Target, the S1 motif domain of polyribonucleotide nucleotidyltransferase from Magnetococcus marinus: GQVYEGKVVRITDFGAFVNILPNKDGLVHISQLANRRVQNVTDVVKEGDVVTVKVLDVDRQGRVKLTMK

Starting binder, a nanobody (VHH): DVQLVESGGGLVQPGGSLRLSCAASGRSISDYVVGWFRQAPGKEREFVVAIVLDYAFYDAVSLEGRFTISRDNAKNTVYLQINSLRPEDTAVYYCASIDIWKFRGSLRDESQYYWGQGTLVTVSS

The predicted pose of the binder on its target:
């Protein structure tokens, strides 16, 4: 549940990668971008945006899953 | 890296169903974008569907109703269930994968994936 302000560094069809700490990026899946169905990631965010995100999960490789909801 | 082996292809009648399997070894399949592409005789290979973190991304609305992608993490395998098979579904079906964190841009971009050898689906006319 940790909350960060992070910068969107990369956009894909399925989500956005957000830098939350030095050398630490997490993924906001498209399903986690808003409290509504989002058709395109770029409808909600663009590269360079600063967004508020919360940590959902950290996998065994230390890869961080994030939400914007 | 992950190694992919497709299976489940064969000869089937129109209206029938098949389940294709894409079994992975080396790394957990859940860490990957896993997609299915197909190549009909004489045609270019085309994107069908991908699964990313339990969500499916289909190439076209017309495919969404007949094709269902799923993942079984215990078996380290991605499945493609194809229902209501039609002659135009005849193709070699390829499983493709790339680490989610290495993925860039479009799911349709074939240049970024690691590829299986393909499995042939033939729908009789």

The site spans target strand residues Arg10 to Thr12, Phe17, Asp25 to Leu27, His29, Asp59 and Arg63 to Lys65, plus loop residues Asp13, Phe14, Ile30 and Ser31. At the start, the binder's Val33, Val52, Phe57, Ile100 and Phe103 gather around target Phe14, and its Asp99 forms a salt bridge with target Arg63. Numbering is sequential along each chain, with no antibody scheme. All structures and binding effects here are computed, and only experiments could confirm them.

The first design makes two changes to the starting binder, S28D and W101E. Ser28, in CDR1, grazes target Arg60. Trp101, in CDR3, lies against target Phe17, Leu27 and Arg63, and its backbone hydrogen-bonds to Arg10. The predicted result is a loss of binding relative to the start. The variant cannot be placed reliably, so its contacts are unknown. Glutamate might suit the nearby arginines but probably cannot replace a broad ring on a hydrophobic surface, though either change could be responsible.

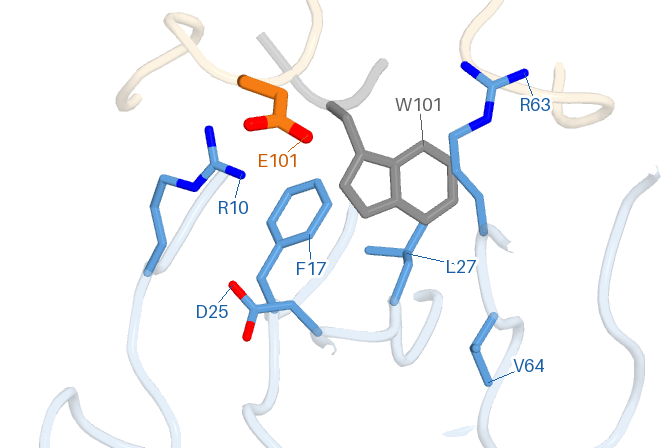
W101E near target Arg10, Phe17, Leu27 and Arg63, with the old side chain gray, the new one orange and target residues blue. Dashes in these pictures mark polar contacts in a single prediction; the text counts only contacts that most of the models share.

The next design pairs R27K with W101M. Binder Arg27, in CDR1, only brushes target Gln61, while Trp101 covers the Phe17 and Leu27 patch. With these changes, engagement with the target will likely be severely impaired. No dependable pose emerges. Methionine is hydrophobic but lacks a flat face, so ring shape may matter here, although R27K is not tested separately.

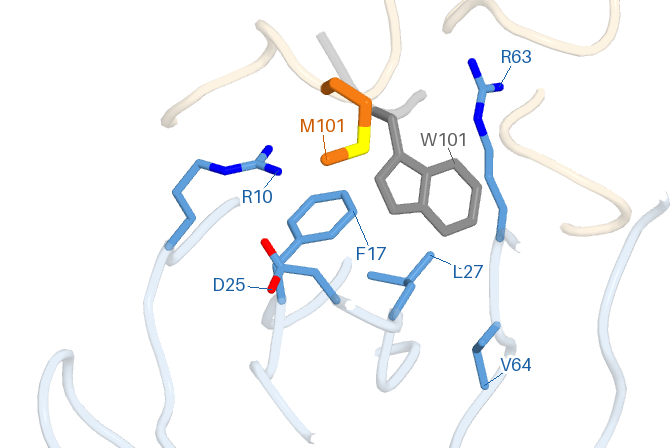
W101M with target Arg10, Phe17, Leu27 and Arg63.

S28T and I100D come together, altering the residue beside target Arg60 and a CDR3 isoleucine that rests on target Phe14. Introduced into this binder, the pair is a predicted setback, and the binding geometry is unresolved. Burying a carboxylate against a phenyl ring is costly, which is a plausible but unisolated cause.

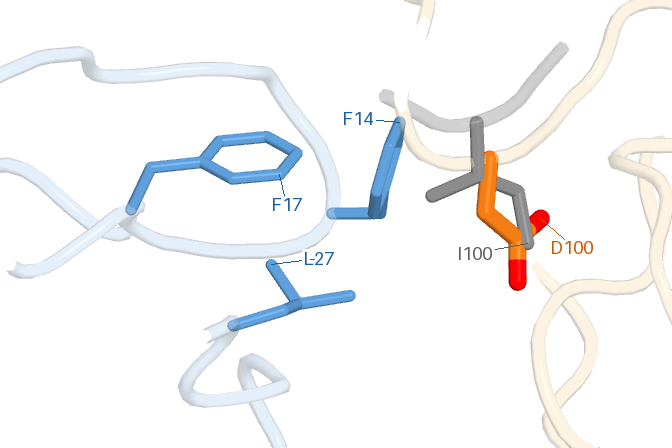
I100D with target Phe14, Phe17 and Leu27.

R104L and L107V both fall in CDR3. Arg104 sits near the like charge of target Arg10, and Leu107 leans on target Asp13 while hydrogen-bonding to it through the backbone. Adding these changes should make binding weaker. There is no trustworthy pose to inspect. Any relief of charge repulsion appears outweighed, perhaps because valine is too short or because the arginine has another role.

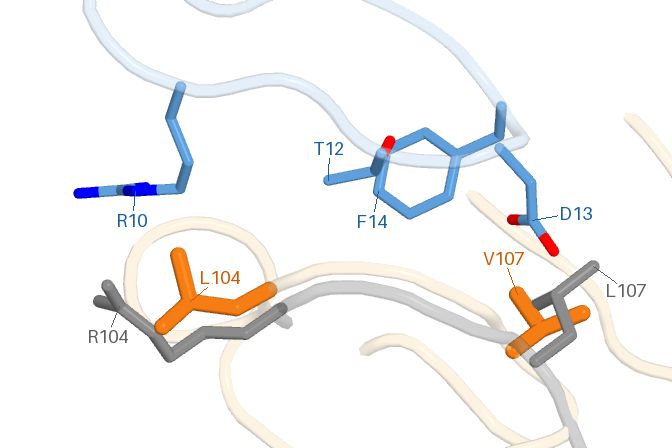
L107V and R104L with target Arg10, Thr12, Asp13 and Phe14.

Y55S replaces a CDR2 tyrosine that contacts target His29 and Ser31 and hydrogen-bonds to the latter. Per the model, binding moves neither up nor down, and the starting sequence remains the working design. Ser55 only skims His29, so the ring and its hydrogen bond seem dispensable in this background.

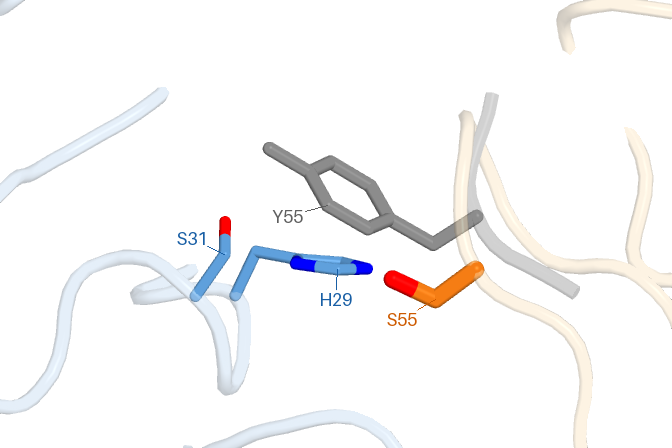
Y55S with target His29 and Ser31.

S28L changes the CDR1 serine at the fringe of target Arg60. The computed result is parity with the working design, and the change is not kept. Leu28 now lies along Arg60, and binder Asp31 gains a salt bridge to that arginine. These peripheral contacts may be too exposed to water to add much.

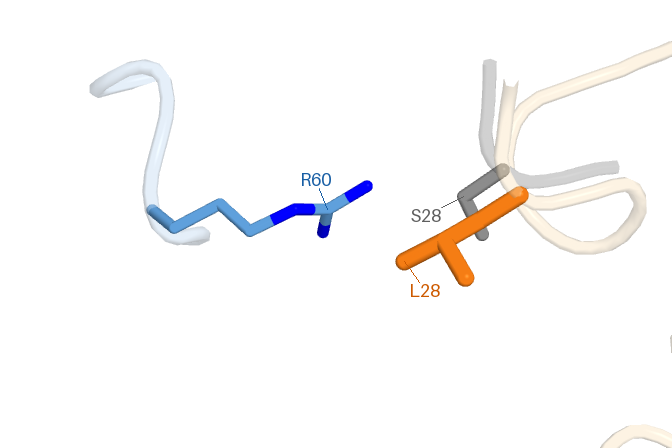
S28L beside target Arg60.

S28T appears again, now with L107I; the old residues touch target Arg60 and Asp13, respectively. If the binder takes on both, engagement will likely be impaired. The model settles on no clear pose. Isoleucine, like valine, branches close to the backbone and might disturb the hydrogen bond to Asp13, but neither is tested alone.

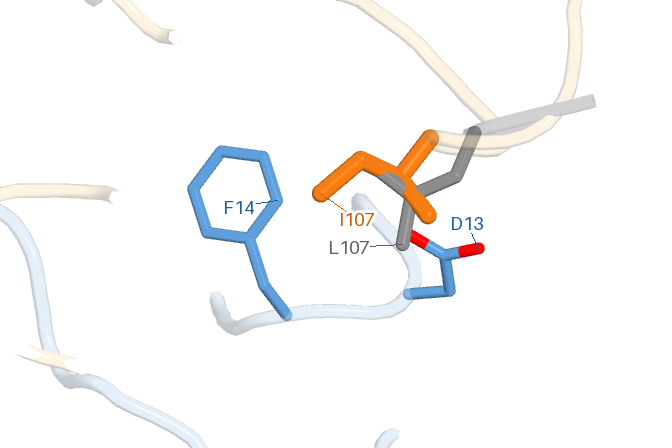
L107I with target Asp13 and Phe14.

L53R and G105D add charges to CDR2 and CDR3. Leu53 contacts target His29, and Gly105 makes a backbone-to-backbone hydrogen bond with target Asp13. The pair is an expected setback for binding, with the placement left uncertain. Arg53 could be repelled by target Lys65, or Asp105 by Asp13; this design cannot distinguish the two.

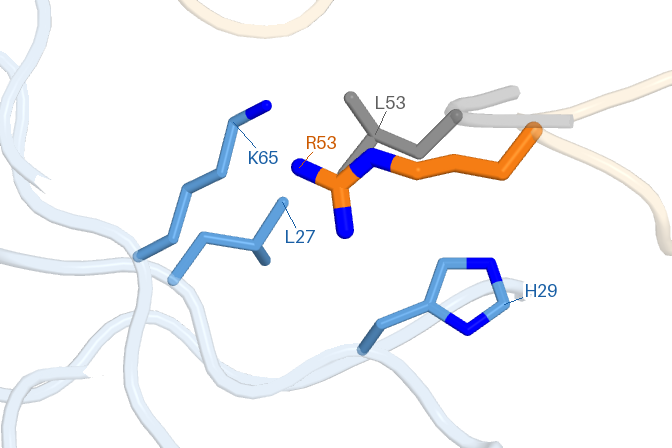
L53R with target Leu27, His29 and Lys65.

F103Y adds a hydroxyl to the CDR3 ring that sits against target Thr12 and Phe14. This change should make binding much weaker. No reliable pose remains, but the change stands alone, so the loss belongs to it. The ring tip probably occupies a snug spot with no room or partner for a polar group.

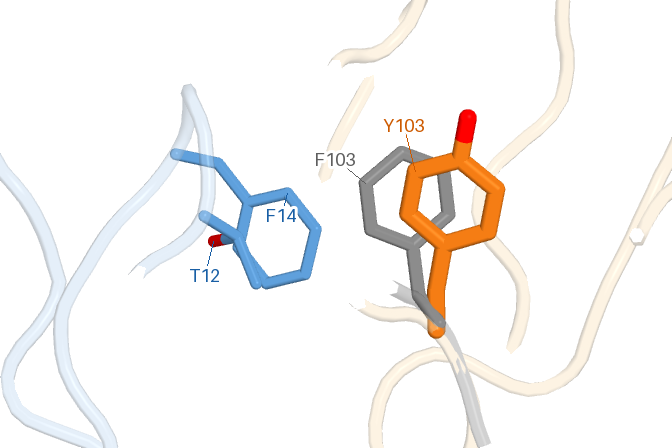
F103Y with target Thr12 and Phe14.

Y55I puts an aliphatic side chain in place of the tyrosine over target His29 and Ser31. Modelled binding stays about level, and the working design is unchanged. Ile55 keeps the His29 contact and loses Ser31, while binder Asp31 picks up a salt bridge with target Lys65. As with serine, the position appears not to need an aromatic ring.

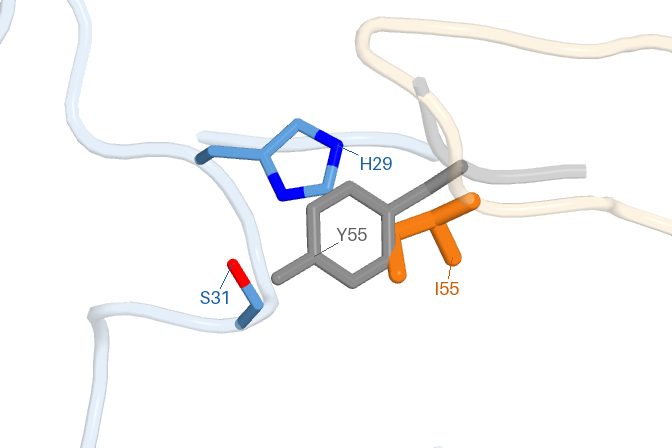
Y55I with target His29 and Ser31.

L107F enlarges the leucine that meets target Asp13 through both side chain and backbone. The predicted result is a gain, and this becomes the working design. Phe107 retains both interactions and also reaches target Phe14. The ring likely extends the hydrophobic cluster around Phe14, with a reach that valine and isoleucine lack.

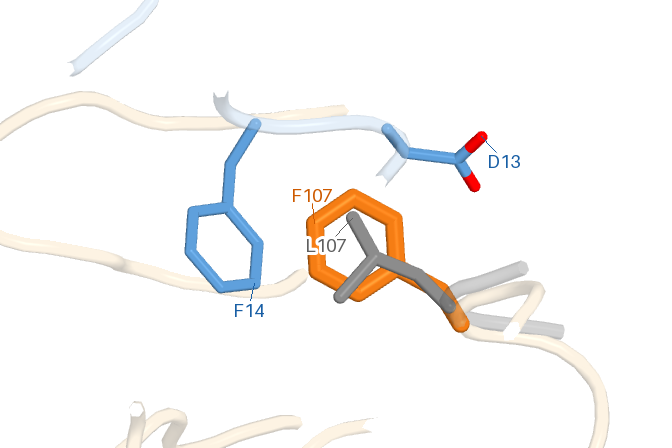
L107F with target Asp13 and Phe14.

On that background come F57V and I100M. Phe57, in CDR2, contacts target Phe14 and Ile30, and Ile100 also presses on Phe14. Engagement will likely be greatly impaired, and the complex cannot be modelled with confidence. Shrinking one neighbor of Phe14 while making another more flexible may loosen the cluster, though their shares are unknown.

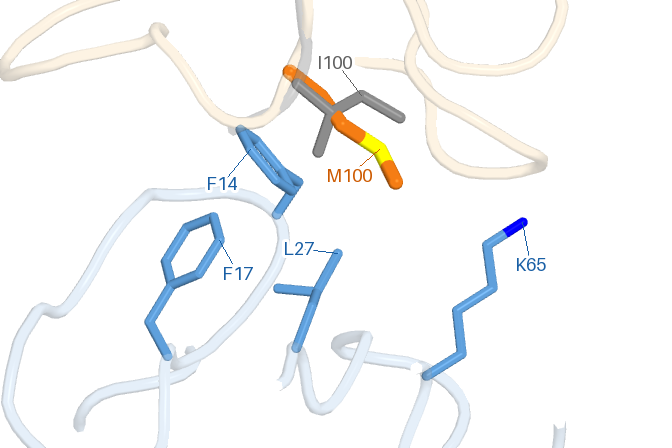
I100M with target Phe14, Phe17, Leu27 and Lys65.

F57M is combined with W101R. Phe57 bridges target Phe14 and Ile30. In the working design, Trp101 covers target Phe17, Gly26, Leu27, Arg63 and Val64, with its backbone bonded to Arg10. The pair is a large predicted setback and yields no credible pose. Two aromatic faces disappear, and a positive charge arrives near Arg63; any of these could contribute.

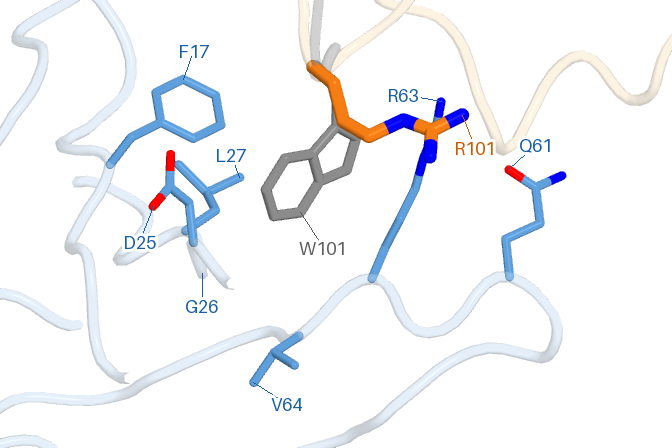
W101R, with the variant laid onto the earlier design's pose, near target Phe17, Gly26, Leu27, Arg63 and Val64.

L53W changes the CDR2 leucine whose contact is with target His29. Adding it should make binding tighter, and it joins L107F in the working design. Trp53 keeps His29 and extends to target Leu27 and Lys65. The broad indole probably covers surface that leucine leaves open, and can lie along the lysine without the charge repulsion an arginine would bring.

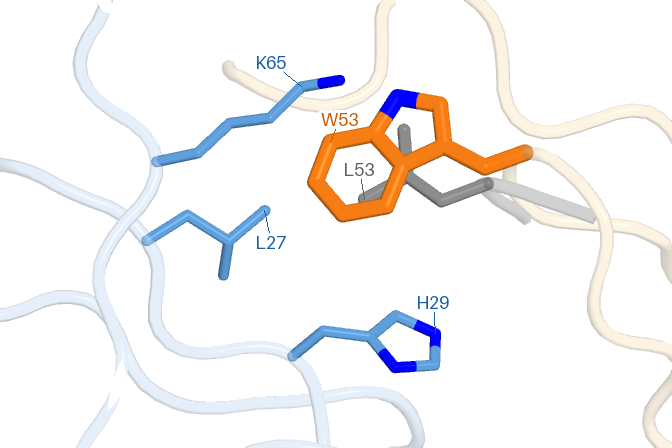
L53W with target Leu27, His29 and Lys65.

G105K and S106T alter adjacent CDR3 residues. Gly105 bonds backbone to backbone with target Asp13, and Ser106 also hydrogen-bonds to that aspartate. Per the model, binding moves upward, and both changes are carried forward. Lys105 and Thr106 make the same bonds as before, so contacts do not explain the gain. A stiffer loop or a positive charge near Asp13 might help, but neither change can take the credit alone.

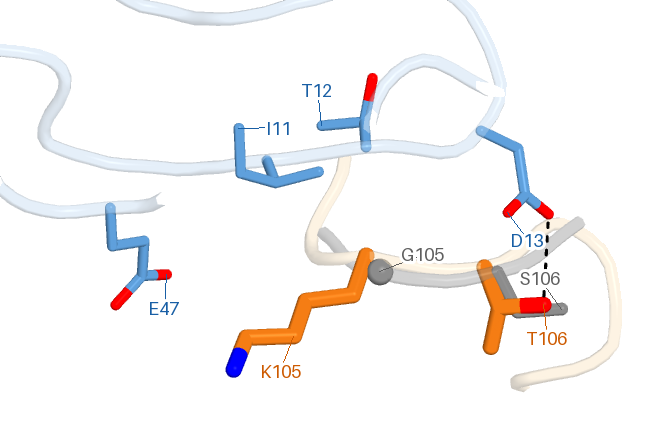
G105K and S106T with target Ile11, Thr12, Asp13 and Glu47.

A56T is paired with the reversion T106S. Ala56, in CDR2, has no persistent target contact, while Thr106 hydrogen-bonds to target Asp13. The computed result is a large loss relative to the working design. Thr56 likewise makes no lasting contact, and Ser106 now only grazes Asp13. Threonine may hold its hydroxyl in position better, but serine made this bond earlier, and Thr56 could instead be distorting CDR2.

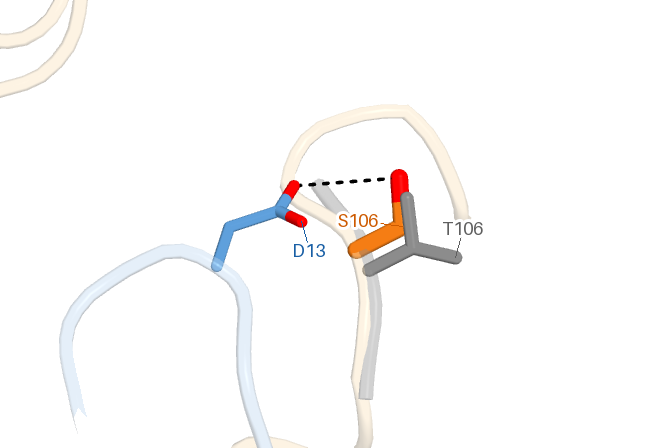
T106S beside target Asp13.

Y55G removes the side chain that still rests on target His29 and Ser31. Engagement will likely be sharply impaired. Gly55 has no stable contact with the target, while binder Trp101 gains one with target Asp25. Since serine was tolerated with little contact, lost packing is an incomplete explanation. Glycine may make CDR2 too flexible, or the position may matter more in this newer background.

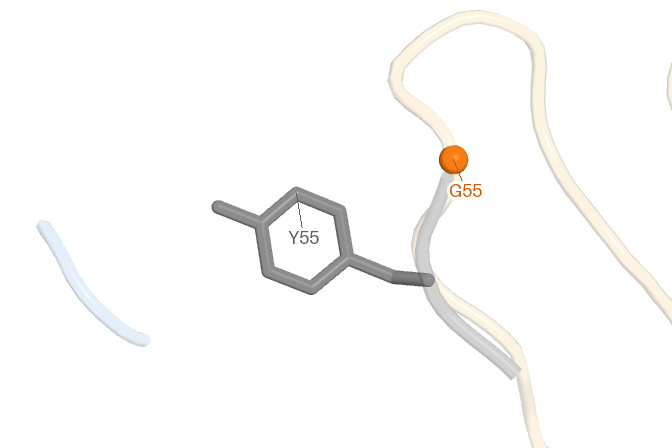
Y55G, with the old binder laid onto the new pose and no target residue close enough to draw.

R104T replaces an arginine that now only brushes target Arg10, Ile11 and Thr12. Introduced into the working design, it is a predicted setback and is not kept. Thr104 brushes the same residues, so the contacts offer no explanation. Arginine may support the conformation of CDR3, which would also fit the earlier loss involving leucine here.

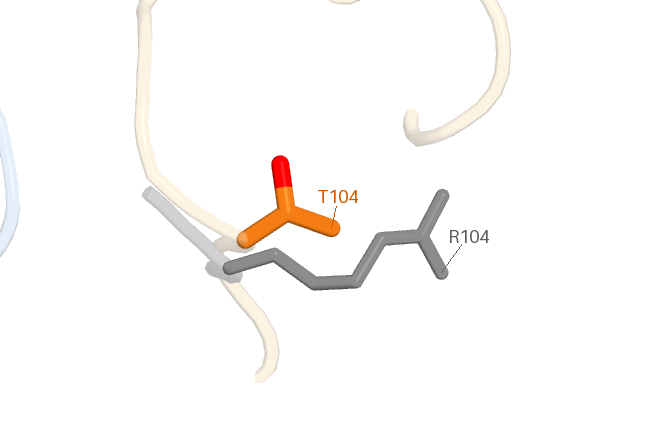
R104T, with no target residue close enough to draw.

The best design overall carries L53W, G105K, S106T and L107F. It is predicted to bind far better than the start, with moderate confidence in the modelled interface.

Its sequence: DVQLVESGGGLVQPGGSLRLSCAASGRSISDYVVGWFRQAPGKEREFVVAIVWDYAFYDAVSLEGRFTISRDNAKNTVYLQINSLRPEDTAVYYCASIDIWKFRKTFRDESQYYWGQGTLVTVSS

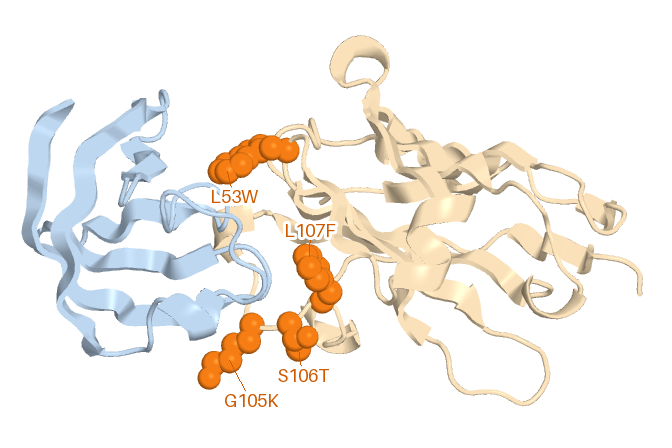
The whole final complex, with the target pale blue, the binder pale orange and side chains that differ from the start as orange spheres.

The predictions favor a binder that surrounds target Phe14 with hydrophobic side chains: Val33, Val52, Phe57, Ile100, Phe103 and Phe107. Single changes support phenylalanine over tyrosine at 103 and over leucine at 107. They also support tryptophan at 53, spanning target Leu27, His29 and Lys65. Beside it, Trp101 covers target Phe17 and Leu27, and every design replacing it fares worse, though always with a second change present.

The favored polar contacts run from the backbone of binder 101 and 103 to target Arg10, from Lys105, Thr106 and Phe107 to target Asp13, and from Asp31 and Asp99 to target Arg63. Binder position 55 accepts serine or isoleucine in the starting background, and extra contacts around target Arg60 bring no predicted benefit. The predictions argue against a hydroxyl on the ring at 103, glycine at 55 and threonine at 104. Less directly, they discourage charges at 53, 100 or 101, smaller side chains at 57 or 101, and valine or isoleucine at 107.